The target is UPF0234 protein CFH19_01064, from Pseudomonadota.

Target sequence: MASFDIVNRLDYQEIDNAIGNTIREIENRYDFKGSKSSLQRKEKEFIIITEDELKLNQIHGLIISHLVKRKVDPLCISKKNIEKISGSKLRQIYTLIEGIDQSIAKDIVSKIKKLKIKVQVKINGNELRVEGKKKDDLQYVMQTINESNLKIPIQFTNFRD

Starting binder: SEHFTPEEEDRRLDGLARAMVEAMFRARSPAELRRALEGLVANFSRSLRDDARINAKLVMNYFIANQ

None of these binders has been made or tested; every structure and every effect on binding is a prediction.

## Step 1: Tyr62

p.Tyr62Trp likely makes the binder looser than the starting design, our current lead. Tyr62, in the binder's third helix, hydrogen-bonds to target His60 and packs against His60, Ile64, Pro74, Leu75 and Ile77. Tryptophan leaves the model without a reliable pose, perhaps because it is bulkier and lacks the hydroxyl. We keep tyrosine.

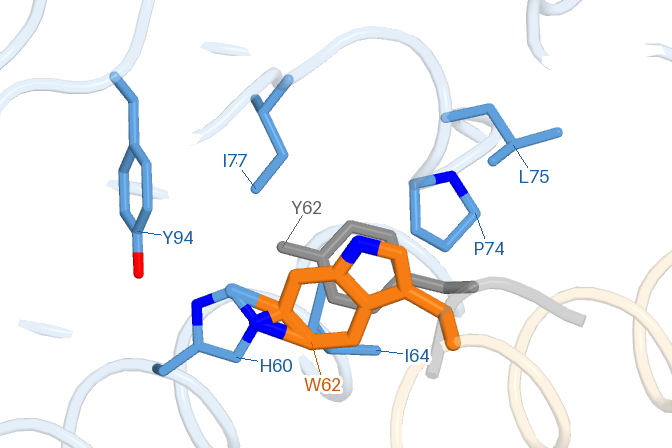
p.Tyr62Trp beside target His60, Ile64, Pro74 and Leu75, with the old side chain gray, the new one orange and target residues blue. Dashes in these pictures mark polar contacts in a single prediction; a bond that most other predictions lack is treated as absent in the text.

## Step 2: Phe25 and Asn66

The p.Phe25Leu/p.Asn66Gln variant shows better predicted binding. In the first helix, position 25 only grazes target Asn57, before and after. In the third, Asn66 brushes target Leu75, Ser78 and Lys79, while glutamine makes no lasting contact. Binder Leu58 gains packing on target Val68, but we cannot credit either edit alone. Both enter the current lead.

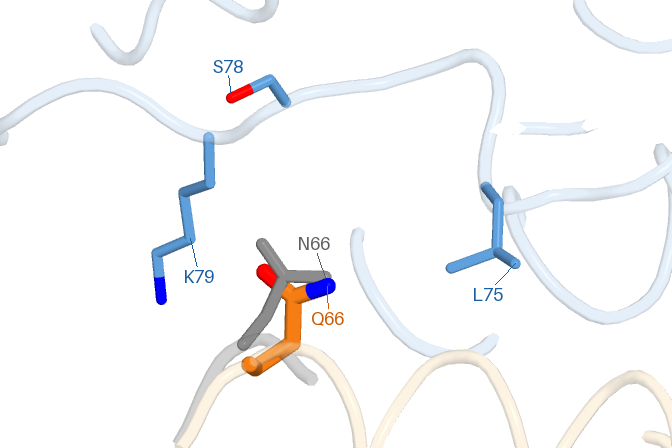
p.Asn66Gln near target Leu75, Ser78 and Lys79.

## Step 3: Leu40

Modelled with the target, p.Leu40Met is seemingly a stronger binder than the current lead. Neither side chain at this second-helix position holds any contact with the target, so the contacts offer no explanation. We carry methionine forward.

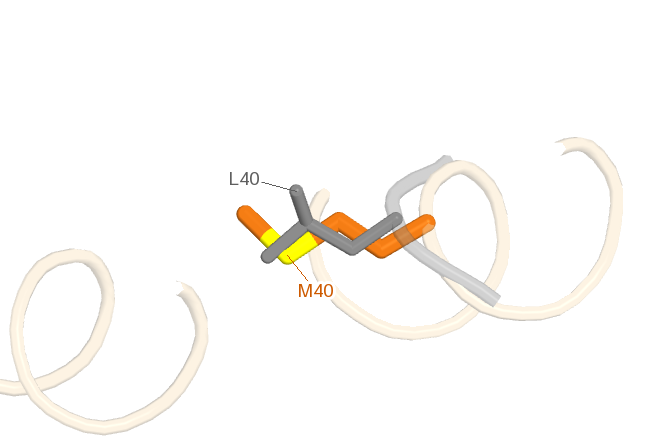
p.Leu40Met, with no target residue close enough to draw.

## Step 4: Arg12

So, p.Arg12Leu versus the current lead: they are predicted to bind about the same. This removes a positive charge from the first helix, but neither residue engages the target. Arginine stays.

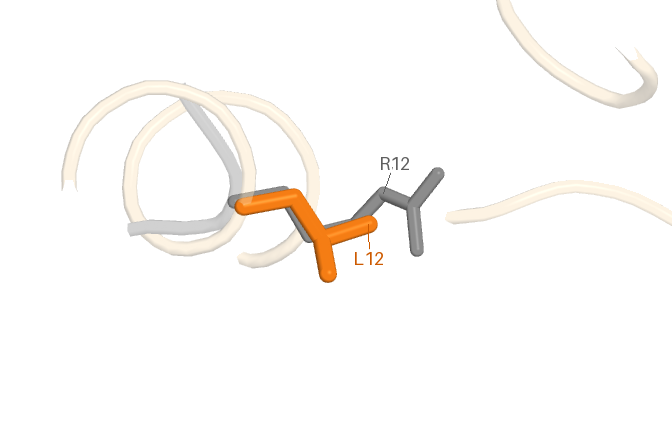
p.Arg12Leu, with no target residue nearby.

## Step 5: Leu13 and Val21

p.Leu13Thr/p.Val21Thr likely loosens binding relative to the current lead. Both sit in the first helix. Leu13 rests on target Val68 and Lys69, whereas the shorter, polar threonine only skims Ser65 and Lys69. Position 21 keeps its contact with target Asn57. Lost hydrophobic packing at 13 is a plausible cause, though the pair cannot be separated. We drop both.

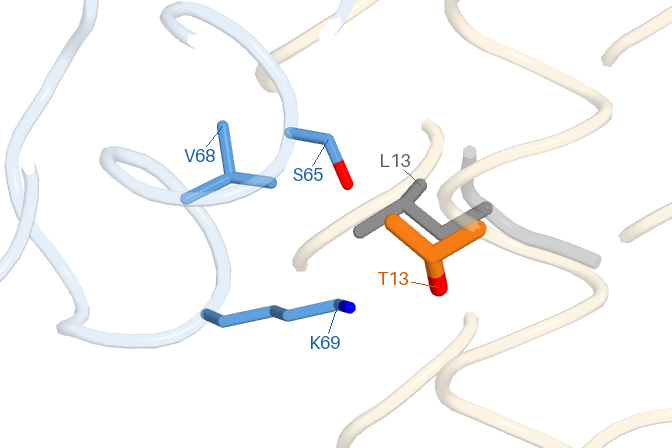
p.Leu13Thr beside target Ser65, Val68 and Lys69.

## Step 6: Ala56

The p.Ala56Met variant shows poorer predicted binding. Neither residue at this third-helix position settles against the target, so the contacts leave the loss unexplained. Alanine remains.

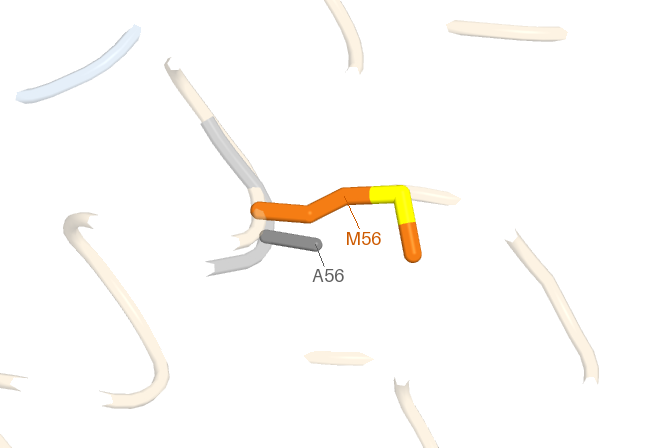
p.Ala56Met, with no target residue in range.

## Step 7: Ala17

In the modelled complex, p.Ala17Leu is seemingly a much weaker binder. Ala17, in the first helix, lies against target Gly61; leucine meets Ile64 and Ser65 instead. Meanwhile binder Leu13, Val21 and Phe63 lose their packing on target Val68, Asn57 and Ile64, respectively. In this pose, there seems to be room for little more than a methyl group. We keep alanine.

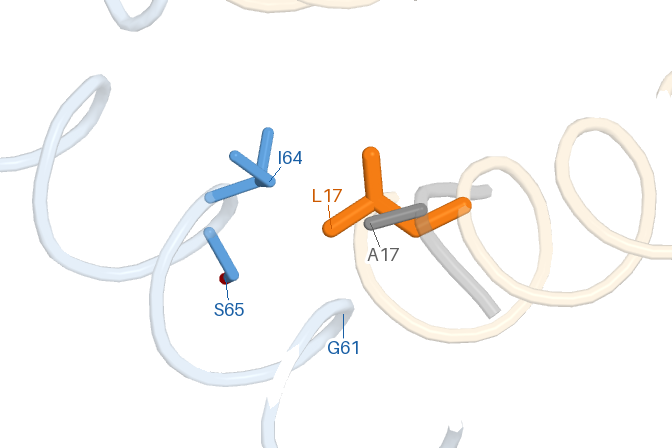
p.Ala17Leu beside target Gly61, Ile64 and Ser65.

## Step 8: Asp10

Now p.Asp10Gln versus the current lead: the variant is predicted to bind far more weakly. Asp10, in the first helix, packs on target Lys69 and makes a backbone hydrogen bond with it. Glutamine hydrogen-bonds to target Ser65 and Lys69 and touches His66, but binder Asp14 loses its salt bridge to Lys69, and Leu13 loses its packing there. Neutral hydrogen bonds may be a poor substitute for negative charge around this lysine. Aspartate stays.

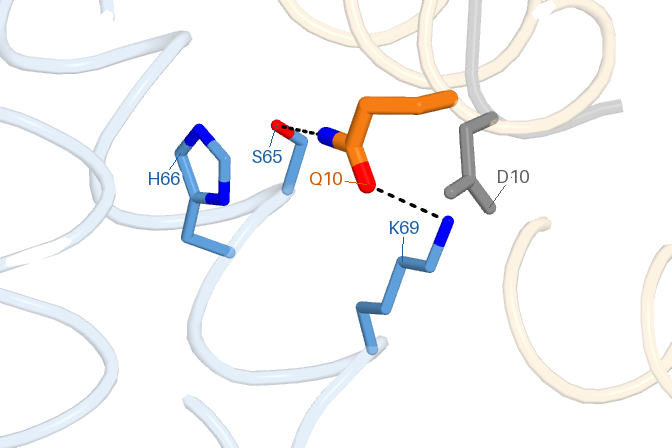
p.Asp10Gln beside target Ser65, His66 and Lys69.

## Step 9: Leu58

p.Leu58Gln likely makes the binder much looser than the current lead. Leu58, in the third helix, here only brushes target Val68, Asp73 and Pro74, while glutamine packs on Val68 and Pro74. Closer contact need not help: a polar amide against these nonpolar groups probably gives up water without compensation. We retain leucine.

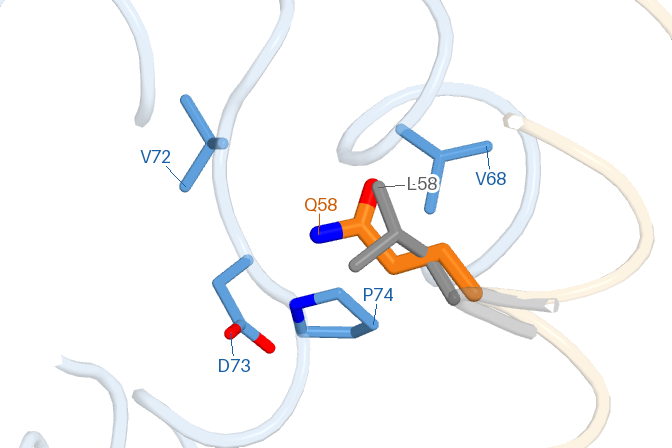
p.Leu58Gln near target Val68, Asp73 and Pro74.

## Step 10: Val21

The p.Val21Phe variant shows far poorer predicted binding. Valine touches target Asn57, and the ring reaches His60 as well. But along the same helix, binder Leu13 comes off target Val68, and Ala17 comes off target Gly61. The added bulk may prop the helix away from the surface. Valine remains.

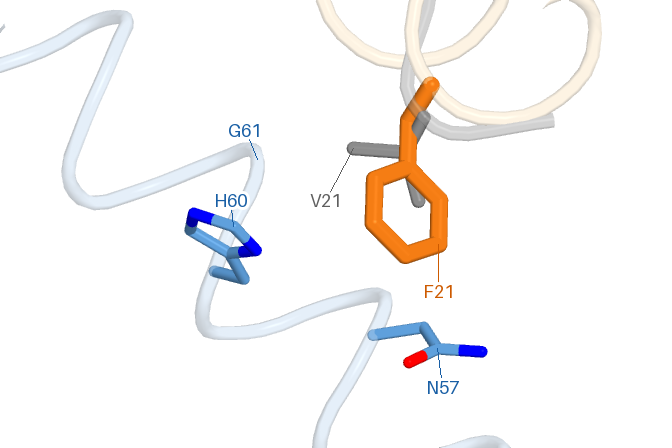
p.Val21Phe beside target Asn57, His60 and Gly61.

## Step 11: Asn55

Modelled with the target, p.Asn55Phe is seemingly a much stronger binder. Asn55, in the third helix, packs only on target Val68. Phenylalanine covers Val68, Lys69 and Lys71, plausibly because a ring suits both valine and the hydrocarbon stems of lysines.

The pose also shifts. Binder Ala17 now rests on target Val68 and Lys69, Leu13 leaves Val68, Asp10 forms a salt bridge with Lys69, and Asp14 escapes the like charge of target Glu25. This variant becomes the current lead.

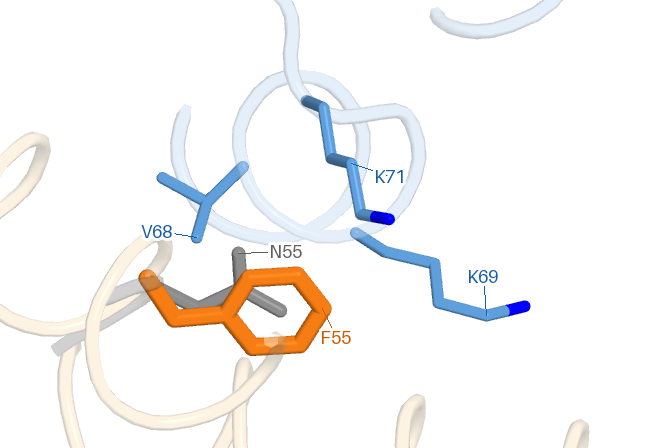
p.Asn55Phe beside target Val68, Lys69 and Lys71.

## Step 12: Ala17

So, p.Ala17Leu versus this current lead: predicted binding is about equal. Leucine keeps alanine's contacts with target Val68 and Lys69 and adds Ser65. Binder Asp14 gains a salt bridge to Lys69, while Leu13 and Asp51 lose packing on target Lys69 and Lys71, respectively. Compare step 7: with position 17 no longer against target Gly61, the shifted pose apparently has room for leucine. Alanine stays.

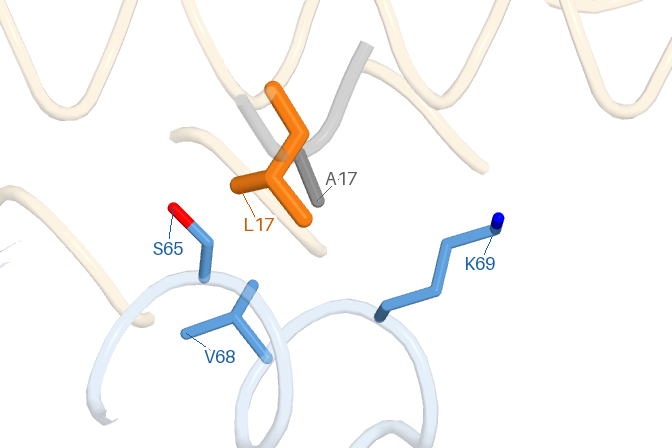
p.Ala17Leu beside target Ser65, Val68 and Lys69.

## Step 13: Lys57

p.Lys57Gln likely makes the binder neither tighter nor looser. This third-helix lysine only grazes target Asn146, and glutamine has no stable partner, so little seems to be at stake. We keep lysine.

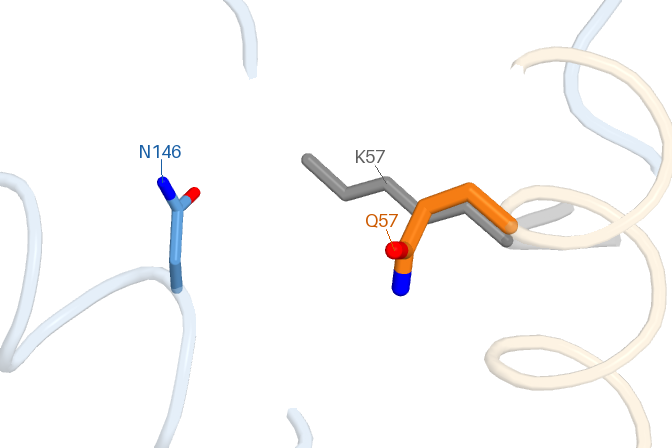
p.Lys57Gln near target Asn146.

## Step 14: Gln66

The p.Gln66Ile variant shows essentially unchanged predicted binding. Glutamine now brushes target Leu75, and isoleucine loses even that. This end of the third helix appears peripheral, and glutamine stays.

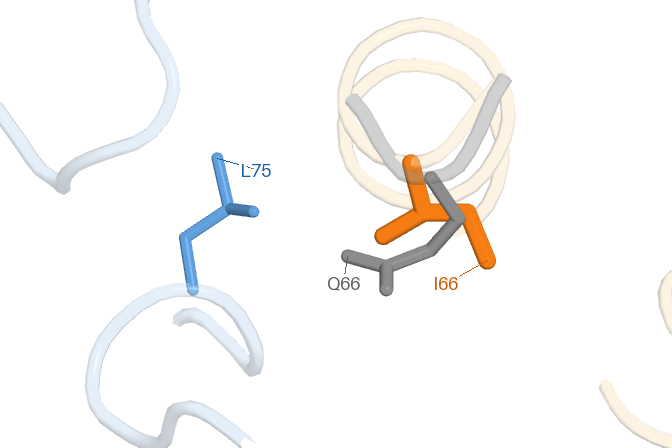
p.Gln66Ile near target Leu75.

## Step 15: Leu58

In the modelled complex, p.Leu58Tyr is seemingly no different as a binder. Leucine now packs on target Val68, Lys71, Asp73 and Pro74; tyrosine trades Val68 for Val72. Binder Ala17 also loses target Val68, and Ala65 loses its backbone hydrogen bond to target Lys151. Unlike glutamine, tried in the earlier pose, tyrosine offers a broad nonpolar face, which may explain the tolerance. We retain leucine.

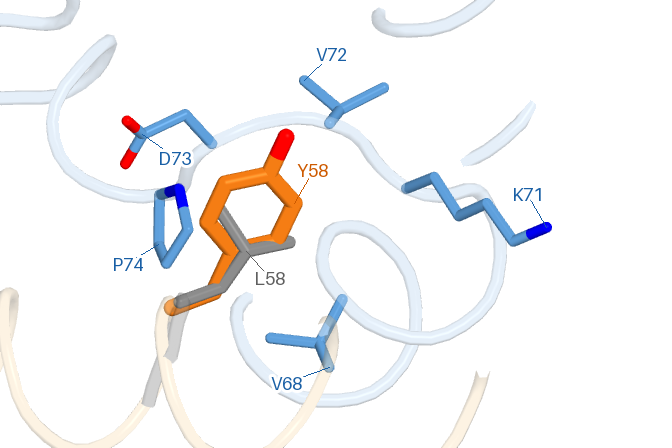
p.Leu58Tyr beside target Val68, Lys71, Val72, Asp73 and Pro74.

## Step 16: Ser1

Next, p.Ser1Asn versus the current lead: they are expected to bind alike. Both are small polar residues, and neither engages the target from this terminal loop. Serine remains.

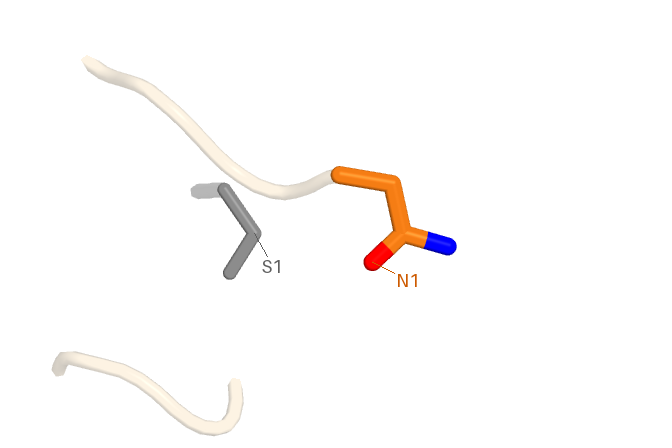
p.Ser1Asn, with the old binder laid onto the new pose and no target residue nearby.

## Step 17: Arg18 and Ala65

p.Arg18Pro/p.Ala65Val likely makes the binder looser than the current lead. Arg18 forms a salt bridge with target Glu25, though it lies near the like-charged Arg29. Proline instead packs on target Ser65 and may distort the first helix. In the third helix, Val65 keeps alanine's packing on target Lys151 and adds Leu75, but loses the backbone hydrogen bond. Binder Asp14 also replaces Asp10 in pairing with target Lys69. Either edit could be responsible, and we keep neither.

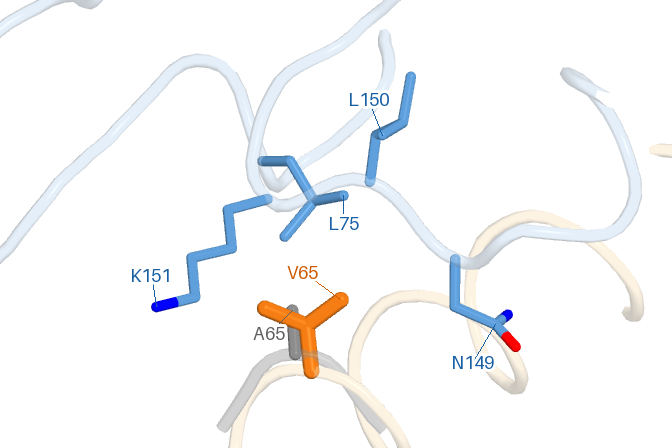
p.Ala65Val near target Leu75, Asn149 and Lys151.

## What the predictions favor

The best design is the one from step 11, carrying p.Phe25Leu/p.Leu40Met/p.Asn55Phe/p.Asn66Gln. Its interface is confidently modelled, and it is predicted to bind far better than the start.

Final binder: SEHFTPEEEDRRLDGLARAMVEAMLRARSPAELRRALEGMVANFSRSLRDDARIFAKLVMNYFIAQQ

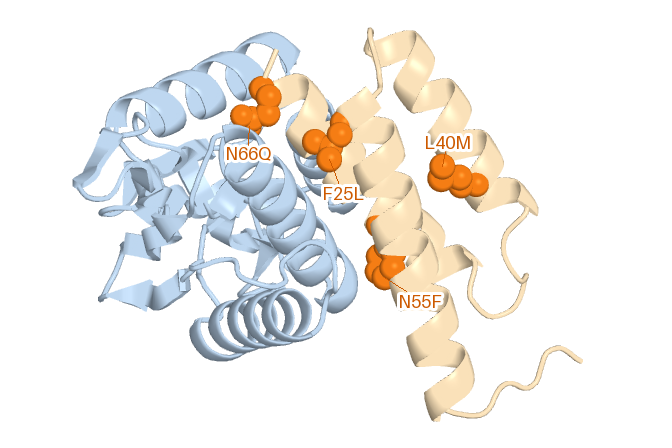
The final complex, with the target pale blue, the binder pale orange and the side chains that differ from the start as orange spheres.

The predictions favor nonpolar cover over target Val68 and the stems of Lys69 and Lys71. On the binder, that means phenylalanine at 55 and leucine or tyrosine at 58, supported by Leu13, Ala17, Ile54 and Val59. Binder Tyr62 holds the patch formed by target His60, Ile64, Pro74 and Leu75, while a compact Val21 fits against target Gly61, Ile64 and Ser65.

Around these, the models favor complementary charges: binder Asp10 with target Lys69, Asp51 with Lys71, and Arg18 with Glu25. Binder Ala65 adds a backbone hydrogen bond to target Lys151.

The predictions argue against tryptophan at binder position 62, phenylalanine at 21, glutamine at 10 or 58, and methionine at 56, all tried before the pose shifted. Threonines at 13 and 21 together are also disfavored, as is proline at 18 with valine at 65. At position 17, they favor keeping the side chain small whenever it faces target Gly61.